Researcher: The target is a Vibrionales glycosidase, possibly just one domain: MNMLKTSLAAALLVALAGCQSTAEPKGAAEPIVNLSQDEVVAFMAACDNPDSTAKGPISKPLFVVGTFADSDWKHVPQRKYTYKGNNFYQVVTQEKAGSSKMQYATELWFPQFTAKGNRMNVGELTPLTFGGYGTDTEVDIKEDGKYVWSLQFEGKGKPLHVMVNKCQ

The starting nanobody is: QVQLVESGGGLVQAGGSLRLSCAASGSTSGMLSMGWYRQAPGKQRELVAAIFIDGAILYGDFVKGRFTISRGNAKNTVYLQMNSLSVEDTAVYYCAAYIQSPGSYPRLYWGQGTQVTVSS

The predicted pose of the binder on its target:
């Protein structure tokens, strides 16, 4: 009897789904890369990392969704993540200054992810978690401009870190 | 407003079977999934099964192949076939729908629950 997952089922659809649904091996297996925190931050802050042709750990298209003027909680192409290799996903967006409420989600919101604590500060590495049900994550964008939204996973799509940075 | 109407609960002997049904009506546009949760006294409500509009299915770990979720022809109806029931399956079973309205993140909507009691 595996009791490890029962505490998550009462309120969280995504927690069960996101942990385990990778039935197929990824394409060419990527090596496990152990990056220091400084290396993680540097990668996630960069707006020009090339796309990878490898398949990432999240099999469905992922998006930044929220109160943004260009989308209003819809999944829109300009907010669609691309895989960057080494379990990183990034998307570069044009933002206007202001406060937004948001999440990270596939089109059916399965899986979906949120920043731990339901707040992101630009430039700050934050733990990424499954969930966000019944809540949202707040972010204040202080300046108009280009921003990179970065997610880091570990094996089998377990969420690890999230960051948003202004591009230079 | 969405309404979820459940049926099929009741008393059954251990080893037996029950089939639960749930029909959704009202504001169902934006439906992402329907499914079943359960709550035993003193326990947290836990996922039993969910079926998404793209056909993906989830089961709680405790199900272990004993239960099967399916969707009816109208897509707003789901069934839970429950086989090989044990006393640990005794709980109130809730139908749930996961629905996104325009301009919002998705929300869970709940039925009133139907009691399943498994006697030894």
């Amino acid at each position: 009897m595996n009791m490890l997952k029962t505490s998550l089922a009462a309120a969280l659809l995504v927690a069960l789904a996101g942990c385990q649904s990778t039935a197929e091996p990824k394409g060419a297996a990527e090596p496990i890369v152990n990056l220091s925190q400084d290396e993680v931050v540097a990668f996630m802050a960069a707006c020009d990392n090339p796309d990878s042709t490898a398949k990432g750990p999240i099999s469905k298209p992922l998006f930044v969704v929220g109160t943004f003027a260009d989308s209003d909680w819809k999944h829109v192409p300009q907010r669609k993540y691309t895989y960057k290799g080494n379990n990183f996903y990034q998307v570069v967006t044009q933002e206007k200054a202001g406060s937004s409420k948001m999440q990270y989600a596939t089109e059916l919101w399965f899986p979906q992810f949120t920043a731990k604590g339901n707040r992101m500060n630009v430039g700050e590495l934050t733990p990424l978690t499954f969930g966000g049900y019944g809540t949202d994550t707040e972010v204040d964008i202080k300046e108009d401009g280009k921003y990179v939204w970065s997610l880091q996973f570990e094996g089998k799509g377990k969420p690890l870190h999230v960051m948003v940075n202004k591009c230079q | 407003q969405v309404q979820l109407v459940e049926s099929g609960g009741g008393l059954v002997q251990a080893g037996g079977s029950l089939r639960l049904s749930c029909a959704a009506s009202g504001s169902t546009s934006g439906m992402l999934s329907m499914g079943w949760y359960r709550q035993a006294p003193g326990k947290q409500r836990e996922l039993v099964a969910a079926i998404f509009i793209d056909g993906a299915i989830l089961y709680g770990d405790f199900v272990k192949g004993r239960f099967t979720i399916s969707r009816g022809n109208a897509k707003n109806t789901v069934y839970l076939q429950m086989n090989s029931l044990s006393v640990e399956d005794t709980a109130v079973y809730y139908c749930a729908a996961y629905i996104q309205s325009p301009g919002s993140y998705p929300r869970l909507y709940w039925g009133q629950g139907t009691q399943v009691t498994v006697s030894s």

How does it sit?

Modeller: Numbering runs sequentially along each chain, without an antibody scheme. The binder's CDR1 and CDR2 loops cover target Leu108, Trp109 and Phe110. CDR3 also meets Trp109 and reaches target Trp73, Gln112 and the stretch from Tyr133 to Asp136, while framework residues rest against target Leu13 and Leu16. All structures and binding outcomes here are computed and would need confirming by experiment.

Researcher: Does the first trial, binder Leu32 to Ile, gain or lose affinity?

Modeller: It loses a great deal of predicted affinity. Leu32, in CDR1, lies against target Leu108 and Trp109, whereas the variant has no reliable placement. Both side chains are hydrophobic and equally large, so shape may be what matters.

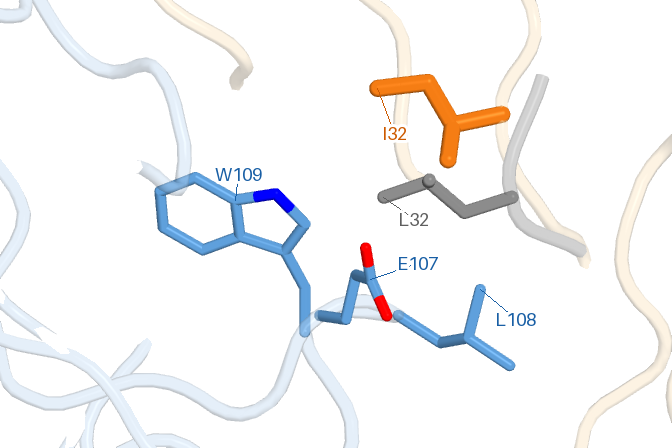
Leu32 to Ile, with the old side chain gray, the new one orange, and target Glu107, Leu108 and Trp109 blue. Throughout, dashed lines are the polar contacts of just the one model drawn; the text counts only contacts that most of the models share.

Researcher: Is the interaction likely to be reinforced by binder Gln100 to Trp, Tyr105 to Ala and Leu108 to Ile?

Modeller: No, it is predicted to weaken. Trp100 still touches target Trp109 but lacks glutamine's hydrogen bonds to it and to the target's Trp73 backbone. In the shifted pose, Ala105 keeps only target Trp73 from tyrosine's broad footprint, and binder residue 108 leaves target Leu13. Any of these losses could contribute.

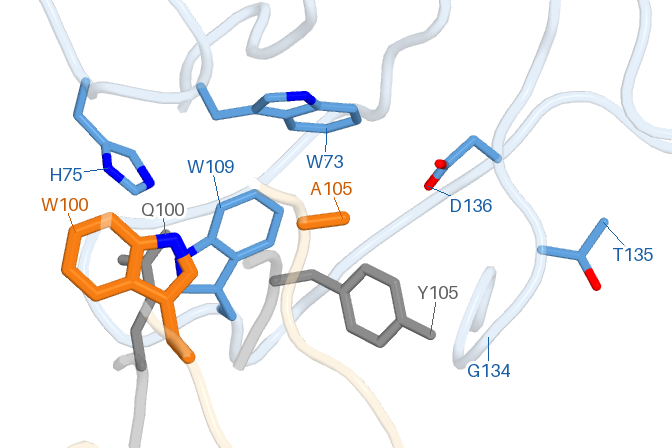
Tyr105 to Ala and Gln100 to Trp, with target Trp73, Trp109 and Asp136.

Researcher: Is binder Leu58 to Ile a gain or a loss for binding?

Modeller: A predicted gain, so it becomes the incumbent, the design that subsequent mutations build on and are compared with. Either side chain at this CDR2 position meets target Phe110, but the pose adjusts and binder Tyr105 gains a hydrogen bond to the backbone of target Gly134. The benefit may come from that reseating.

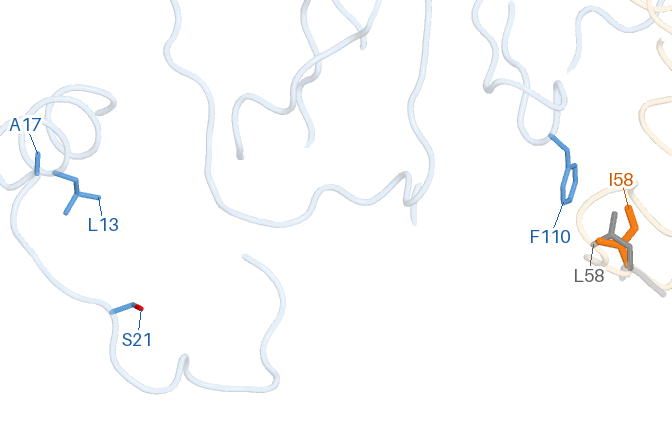
Leu58 to Ile, with target Leu13, Ala17, Ser21 and Phe110.

Researcher: Does binder Ser104 to Gly lose or gain affinity against the incumbent?

Modeller: Predicted affinity falls sharply. Ser104, in CDR3, only grazes target Trp73, so contacts hardly explain why the variant finds no convincing pose. Glycine may make the loop too flexible.

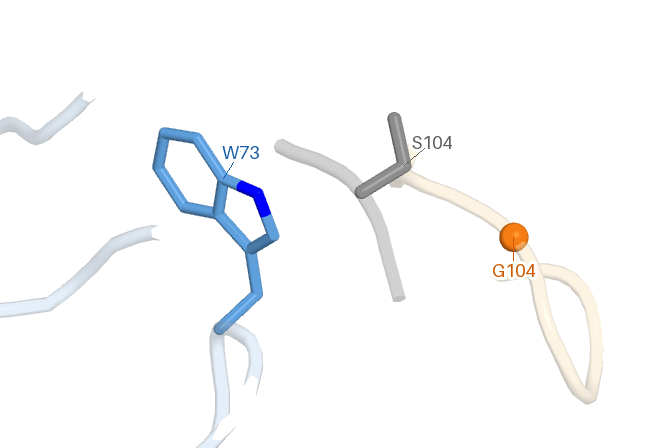
Ser104 to Gly, overlaid on the earlier pose beside target Trp73.

Researcher: Would binder Phe52 to Ile, Asp54 to Leu and Gly103 to Glu reinforce the interaction?

Modeller: No, it is expected to be badly undermined. In the incumbent, Phe52 covers target Leu108 and Phe110, Asp54 forms a salt bridge with target Lys60, and Gly103 brushes target Asp72 and Trp73. The variant cannot be placed reliably. Losing the ring, losing the charge pair and putting an acid near Asp72 are all plausible costs.

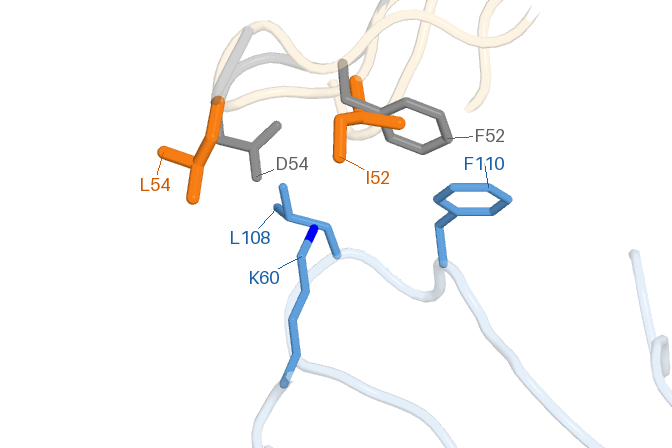
Asp54 to Leu and Phe52 to Ile, overlaid on the earlier pose with target Lys60, Leu108 and Phe110.

Researcher: Is binder Ser104 to Thr a gain or a loss?

Modeller: A large predicted loss, with no trustworthy pose. Threonine keeps the hydroxyl, and serine's faint contact with target Trp73 explains little. Since glycine also fares poorly, the loop may need a conformation that neither extra freedom nor branching supports.

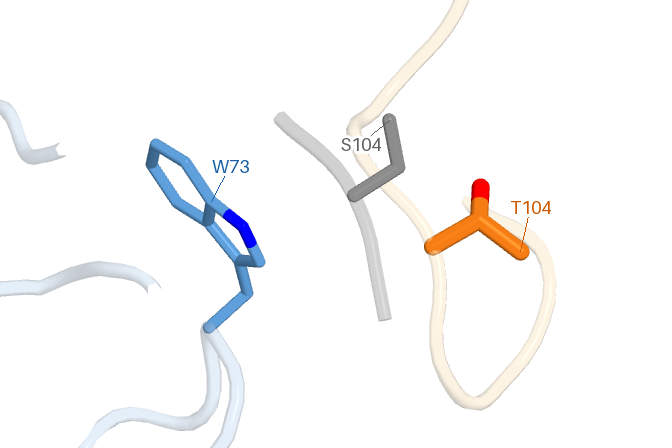
Ser104 to Thr, overlaid on the earlier pose beside target Trp73.

Researcher: Does affinity rise or fall with binder Ile53 to Pro, Tyr98 to Val and Gly103 to Ala?

Modeller: Computed affinity falls steeply, and the binder sits differently. Pro53 gives up target Leu108, and Ala103 has no stable partner. Val98 meets target Trp109 and Phe110, replacing tyrosine's hydrogen bond to target Gln112 and its contact with target Tyr133. The mutations' separate shares are unknown.

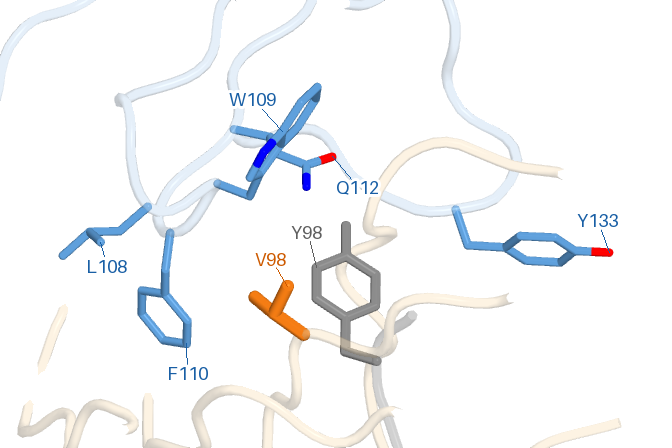
Tyr98 to Val, with target Trp109, Phe110, Gln112 and Tyr133.

Researcher: Is binder Tyr98 to Ile, with Gly103 to Met and Tyr105 to Phe, likely to strengthen the interaction?

Modeller: No, it is modelled as far weaker, with no dependable placement. The mutations remove both tyrosines, which hydrogen-bond to target Gln112 and the target's Gly134 backbone, and add bulk beside target Asp72 and Trp73. Lost polar contacts or crowding could be responsible.

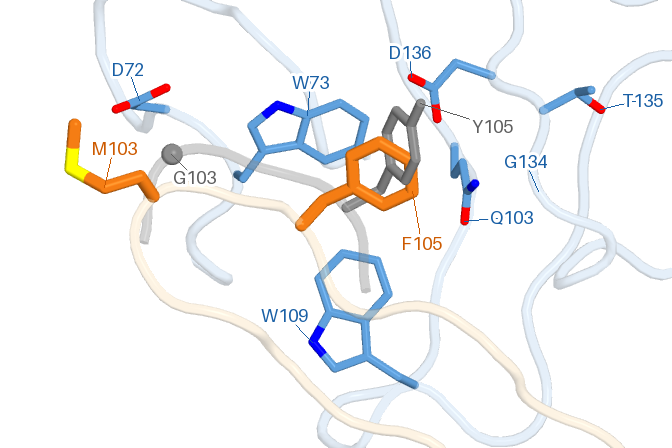
Tyr105 to Phe and Gly103 to Met, with target Asp72, Trp73, Trp109 and Gly134.

Researcher: Is binder Asp54 to Lys, on its own, a gain or a loss?

Modeller: A heavy predicted loss. Asp54 touches target Leu108 and pairs with target Lys60, while the variant's position is unresolved. Lysine reverses the charge, plausibly turning attraction into repulsion.

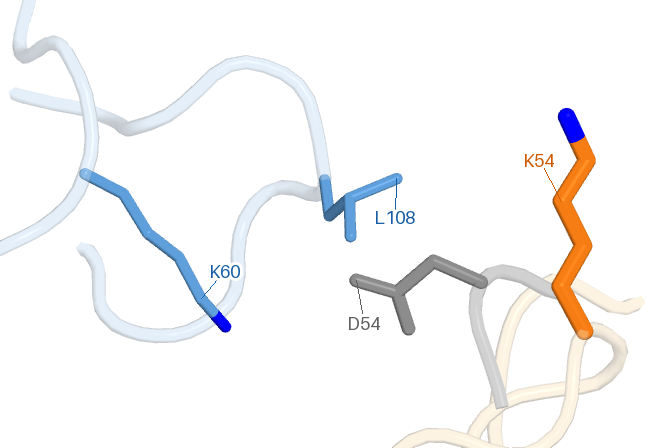
Asp54 to Lys, with target Lys60 and Leu108.

Researcher: Does binder Pro106 to Ala gain or lose affinity?

Modeller: It loses substantial computed affinity. Pro106, in CDR3, rests against target Trp109, and with alanine no clear pose emerges. Proline probably supplies both a surface for the indole ring and a stiff backbone.

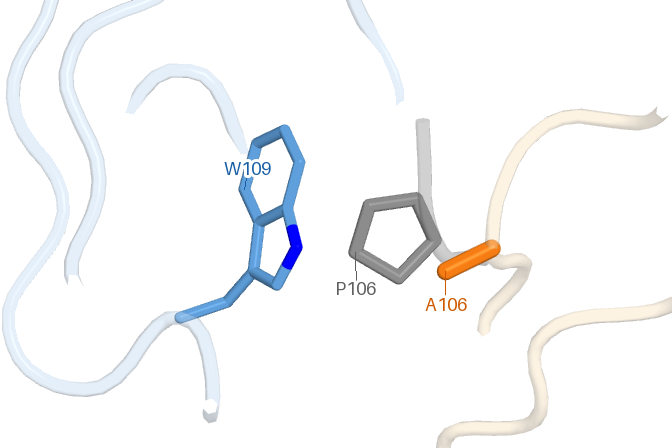
Pro106 to Ala, overlaid on the earlier pose beside target Trp109.

Researcher: Is the interaction likely to be reinforced by binder Tyr105 to Ser?

Modeller: Yes, it is predicted to strengthen, and Ser105 joins Ile58 in the incumbent. Serine gives up target Gly134 and Thr135 but keeps target Trp73 and Trp109 and hydrogen-bonds to target Asp136. As the pose shifts, the backbone of binder Gly103 gains a hydrogen bond to Trp73. A small polar side chain may let CDR3 settle more snugly.

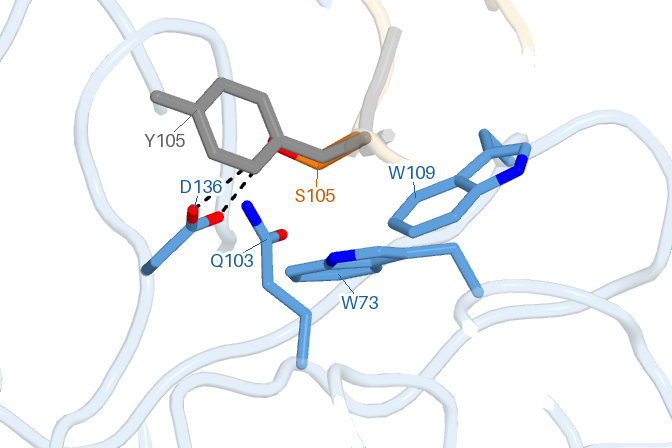
Tyr105 to Ser, with the old binder overlaid on the new pose near target Trp73, Gln103, Trp109 and Asp136.

Researcher: Are binder Asp54 to Asn, Gln100 to Phe and Ser105 to Phe together a gain or a loss?

Modeller: A large modelled loss, without a credible pose. Asparagine lacks the charge for target Lys60, and the phenylalanine side chains cannot reproduce the hydrogen bonds to target Trp73, Trp109 and Asp136. These changes come together, so none takes sole blame.

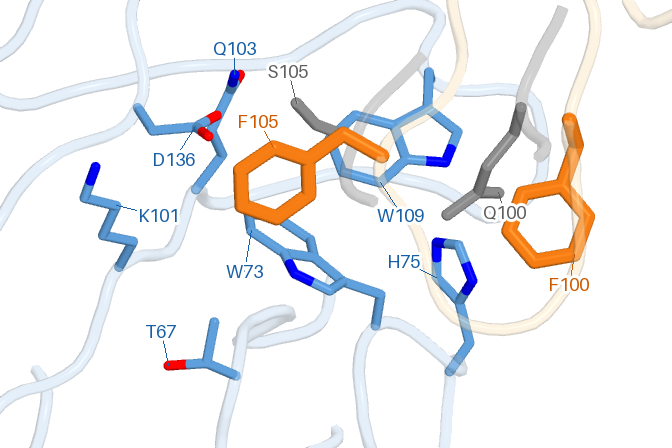
Ser105 to Phe and Gln100 to Phe, overlaid on the earlier pose with target Trp73, Trp109 and Asp136.

Researcher: Does binder Ile53 to Leu lose or gain affinity?

Modeller: It loses predicted affinity. Isoleucine sits against target Leu108, which leucine only skims. The pose moves and binder Asp54 loses its salt bridge to target Lys60, suggesting that Ile53 helps position its CDR2 neighbour.

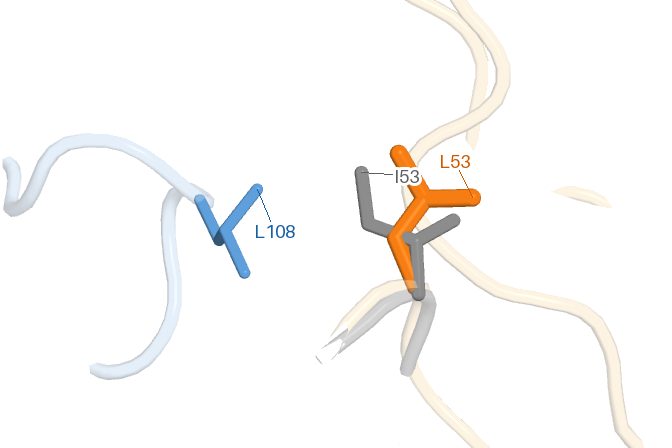
Ile53 to Leu, beside target Leu108.

Researcher: Would binder Leu32 to His, Ile58 to Val and Pro106 to Thr reinforce the interaction?

Modeller: No, it is expected to weaken greatly, and the placement is uncertain. More polar residues replace Leu32 and Pro106, both partners of target Trp109, while valine shortens the side chain facing target Ala17 and Phe110. The earlier single mutations make positions 32 and 106 suspects, though this trial isolates neither.

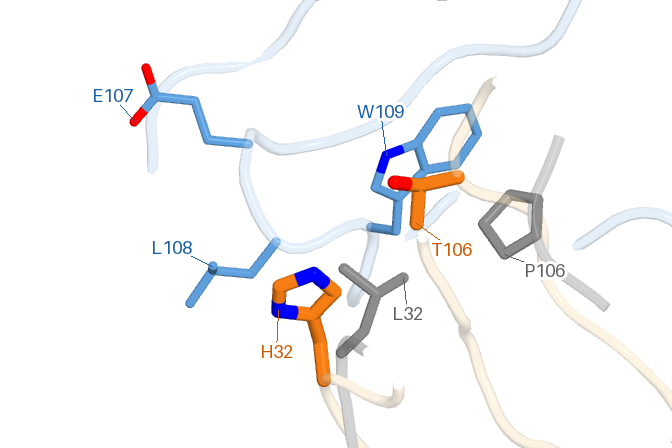
Leu32 to His and Pro106 to Thr, with target Glu107, Leu108 and Trp109.

Researcher: Do binder Ala56 to Thr, Ile58 to Val and Ser101 to Pro amount to a gain or a loss?

Modeller: A predicted gain, and all three enter the incumbent. In a shifted pose, Thr56 lightly touches target Phe110, where alanine had no lasting contact. Val58 keeps Phe110 but leaves target Ala17, and position 101 has no steady partner before or after. These contacts do not explain the gain; proline might steady CDR3, but its effect is not isolated.

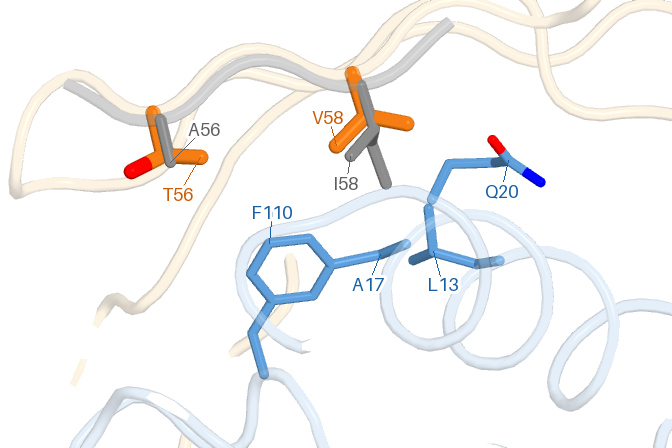
Ile58 to Val and Ala56 to Thr, with target Leu13, Ala17, Gln20 and Phe110.

Researcher: Does affinity rise or fall with binder Val58 to Leu, Gln100 to Leu and Ser105 to Pro?

Modeller: Predicted affinity drops sharply, with no reliable pose. Leucine at 58 could still meet target Phe110, as it does in the starting design. However, Leu100 and Pro105 lack the groups that hydrogen-bond to target Trp73, Trp109 and Asp136, which may account for the drop.

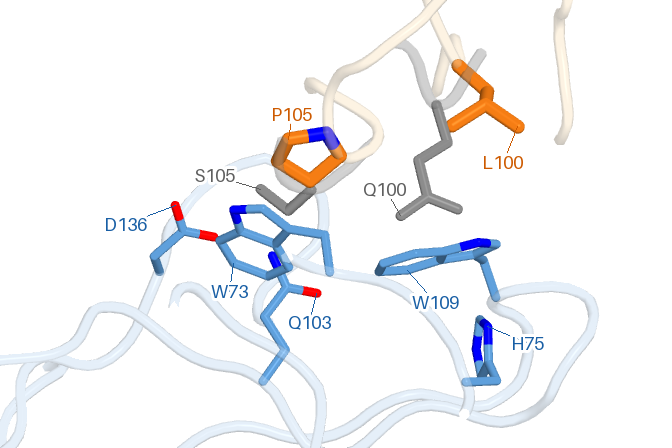
Ser105 to Pro and Gln100 to Leu, with target Trp73, Trp109 and Asp136.

Researcher: Is the interaction likely to be strengthened by binder Leu32 to Gln, Gly103 to Lys and Leu108 to Phe?

Modeller: No, it is computed to be much weaker. Lys103 trades a backbone hydrogen bond with target Trp73 for a salt bridge to target Asp72, and Phe108 newly reaches target Tyr133. But Gln32 keeps only target Trp109, binder Phe52 leaves target Leu108, and binder Asp54 loses target Lys60. The new contacts apparently cannot repay those losses.

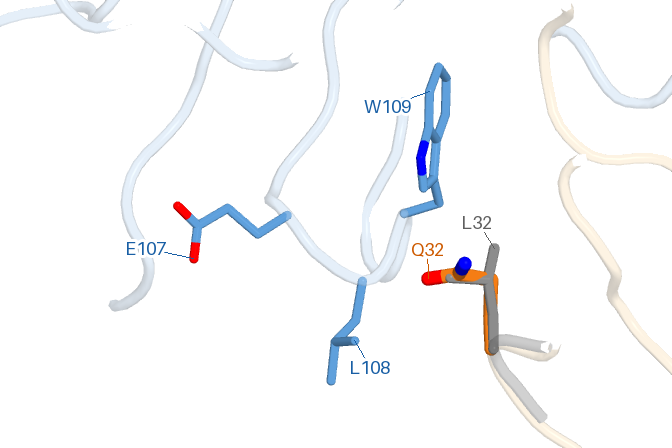
Leu32 to Gln, with target Glu107, Leu108 and Trp109.

Researcher: Is binder Tyr98 to Met a gain or a loss?

Modeller: A predicted loss. Methionine keeps the contact with target Tyr133 but not the hydrogen bond to target Gln112. The pose shifts, binder Leu32 and Ile53 come away from target Leu108, and the salt bridge to target Lys60 breaks. Tyrosine may therefore help orient the whole binder.

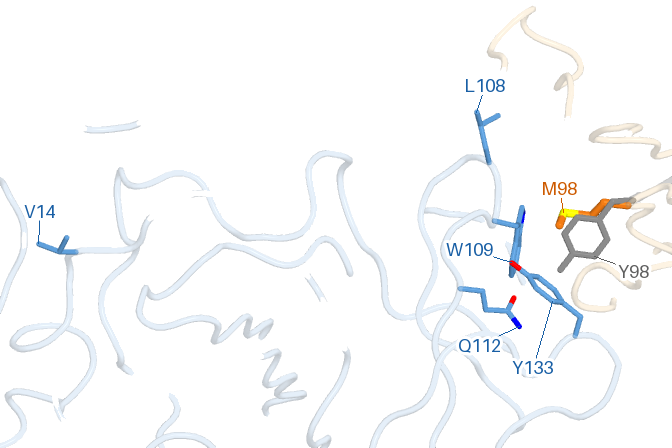
Tyr98 to Met, with target Leu108, Trp109, Gln112 and Tyr133.

Researcher: Which design ranks best overall?

Modeller: The one carrying Ala56 to Thr, Leu58 to Val, Ser101 to Pro and Tyr105 to Ser. It is predicted to bind far better than the start, with a confidently modelled interface. Its sequence is: QVQLVESGGGLVQAGGSLRLSCAASGSTSGMLSMGWYRQAPGKQRELVAAIFIDGTIVYGDFVKGRFTISRGNAKNTVYLQMNSLSVEDTAVYYCAAYIQPPGSSPRLYWGQGTQVTVSS

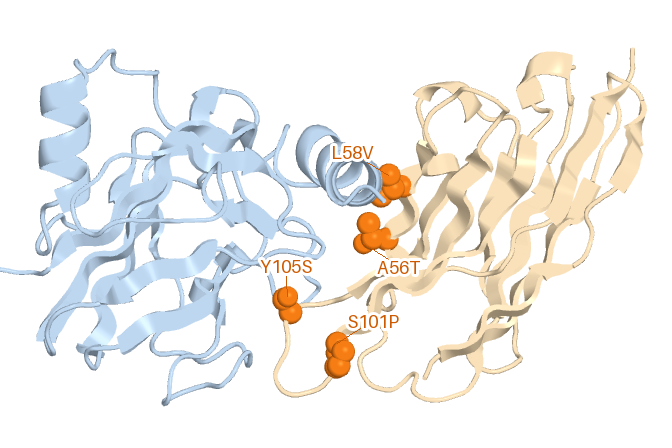
The final complex, with the target pale blue, the binder pale orange and side chains that differ from the start as orange spheres.

Researcher: What does this target want from a binder?

Modeller: The predictions favor closely fitted hydrophobic cover for the target's Leu108, Trp109 and Phe110 loop, supplied by binder Leu32, Phe52, Ile53, Pro106 and a beta-branched residue at 58. Around that patch they favor specific polar partners: binder Asp54 for target Lys60, Tyr98 for target Gln112, Gln100 for target Trp73 and Trp109, and a small Ser105 for target Asp136, with the binder's Gly103 backbone also bonding to Trp73.

They disfavor reversing the charge at binder position 54, replacing Tyr98 with methionine or Pro106 with alanine, and changing Ser104 to glycine or threonine. Even exchanging leucine and isoleucine at 32 or 53 costs predicted affinity, so hydrophobic side chains there appear to need a matching shape as well.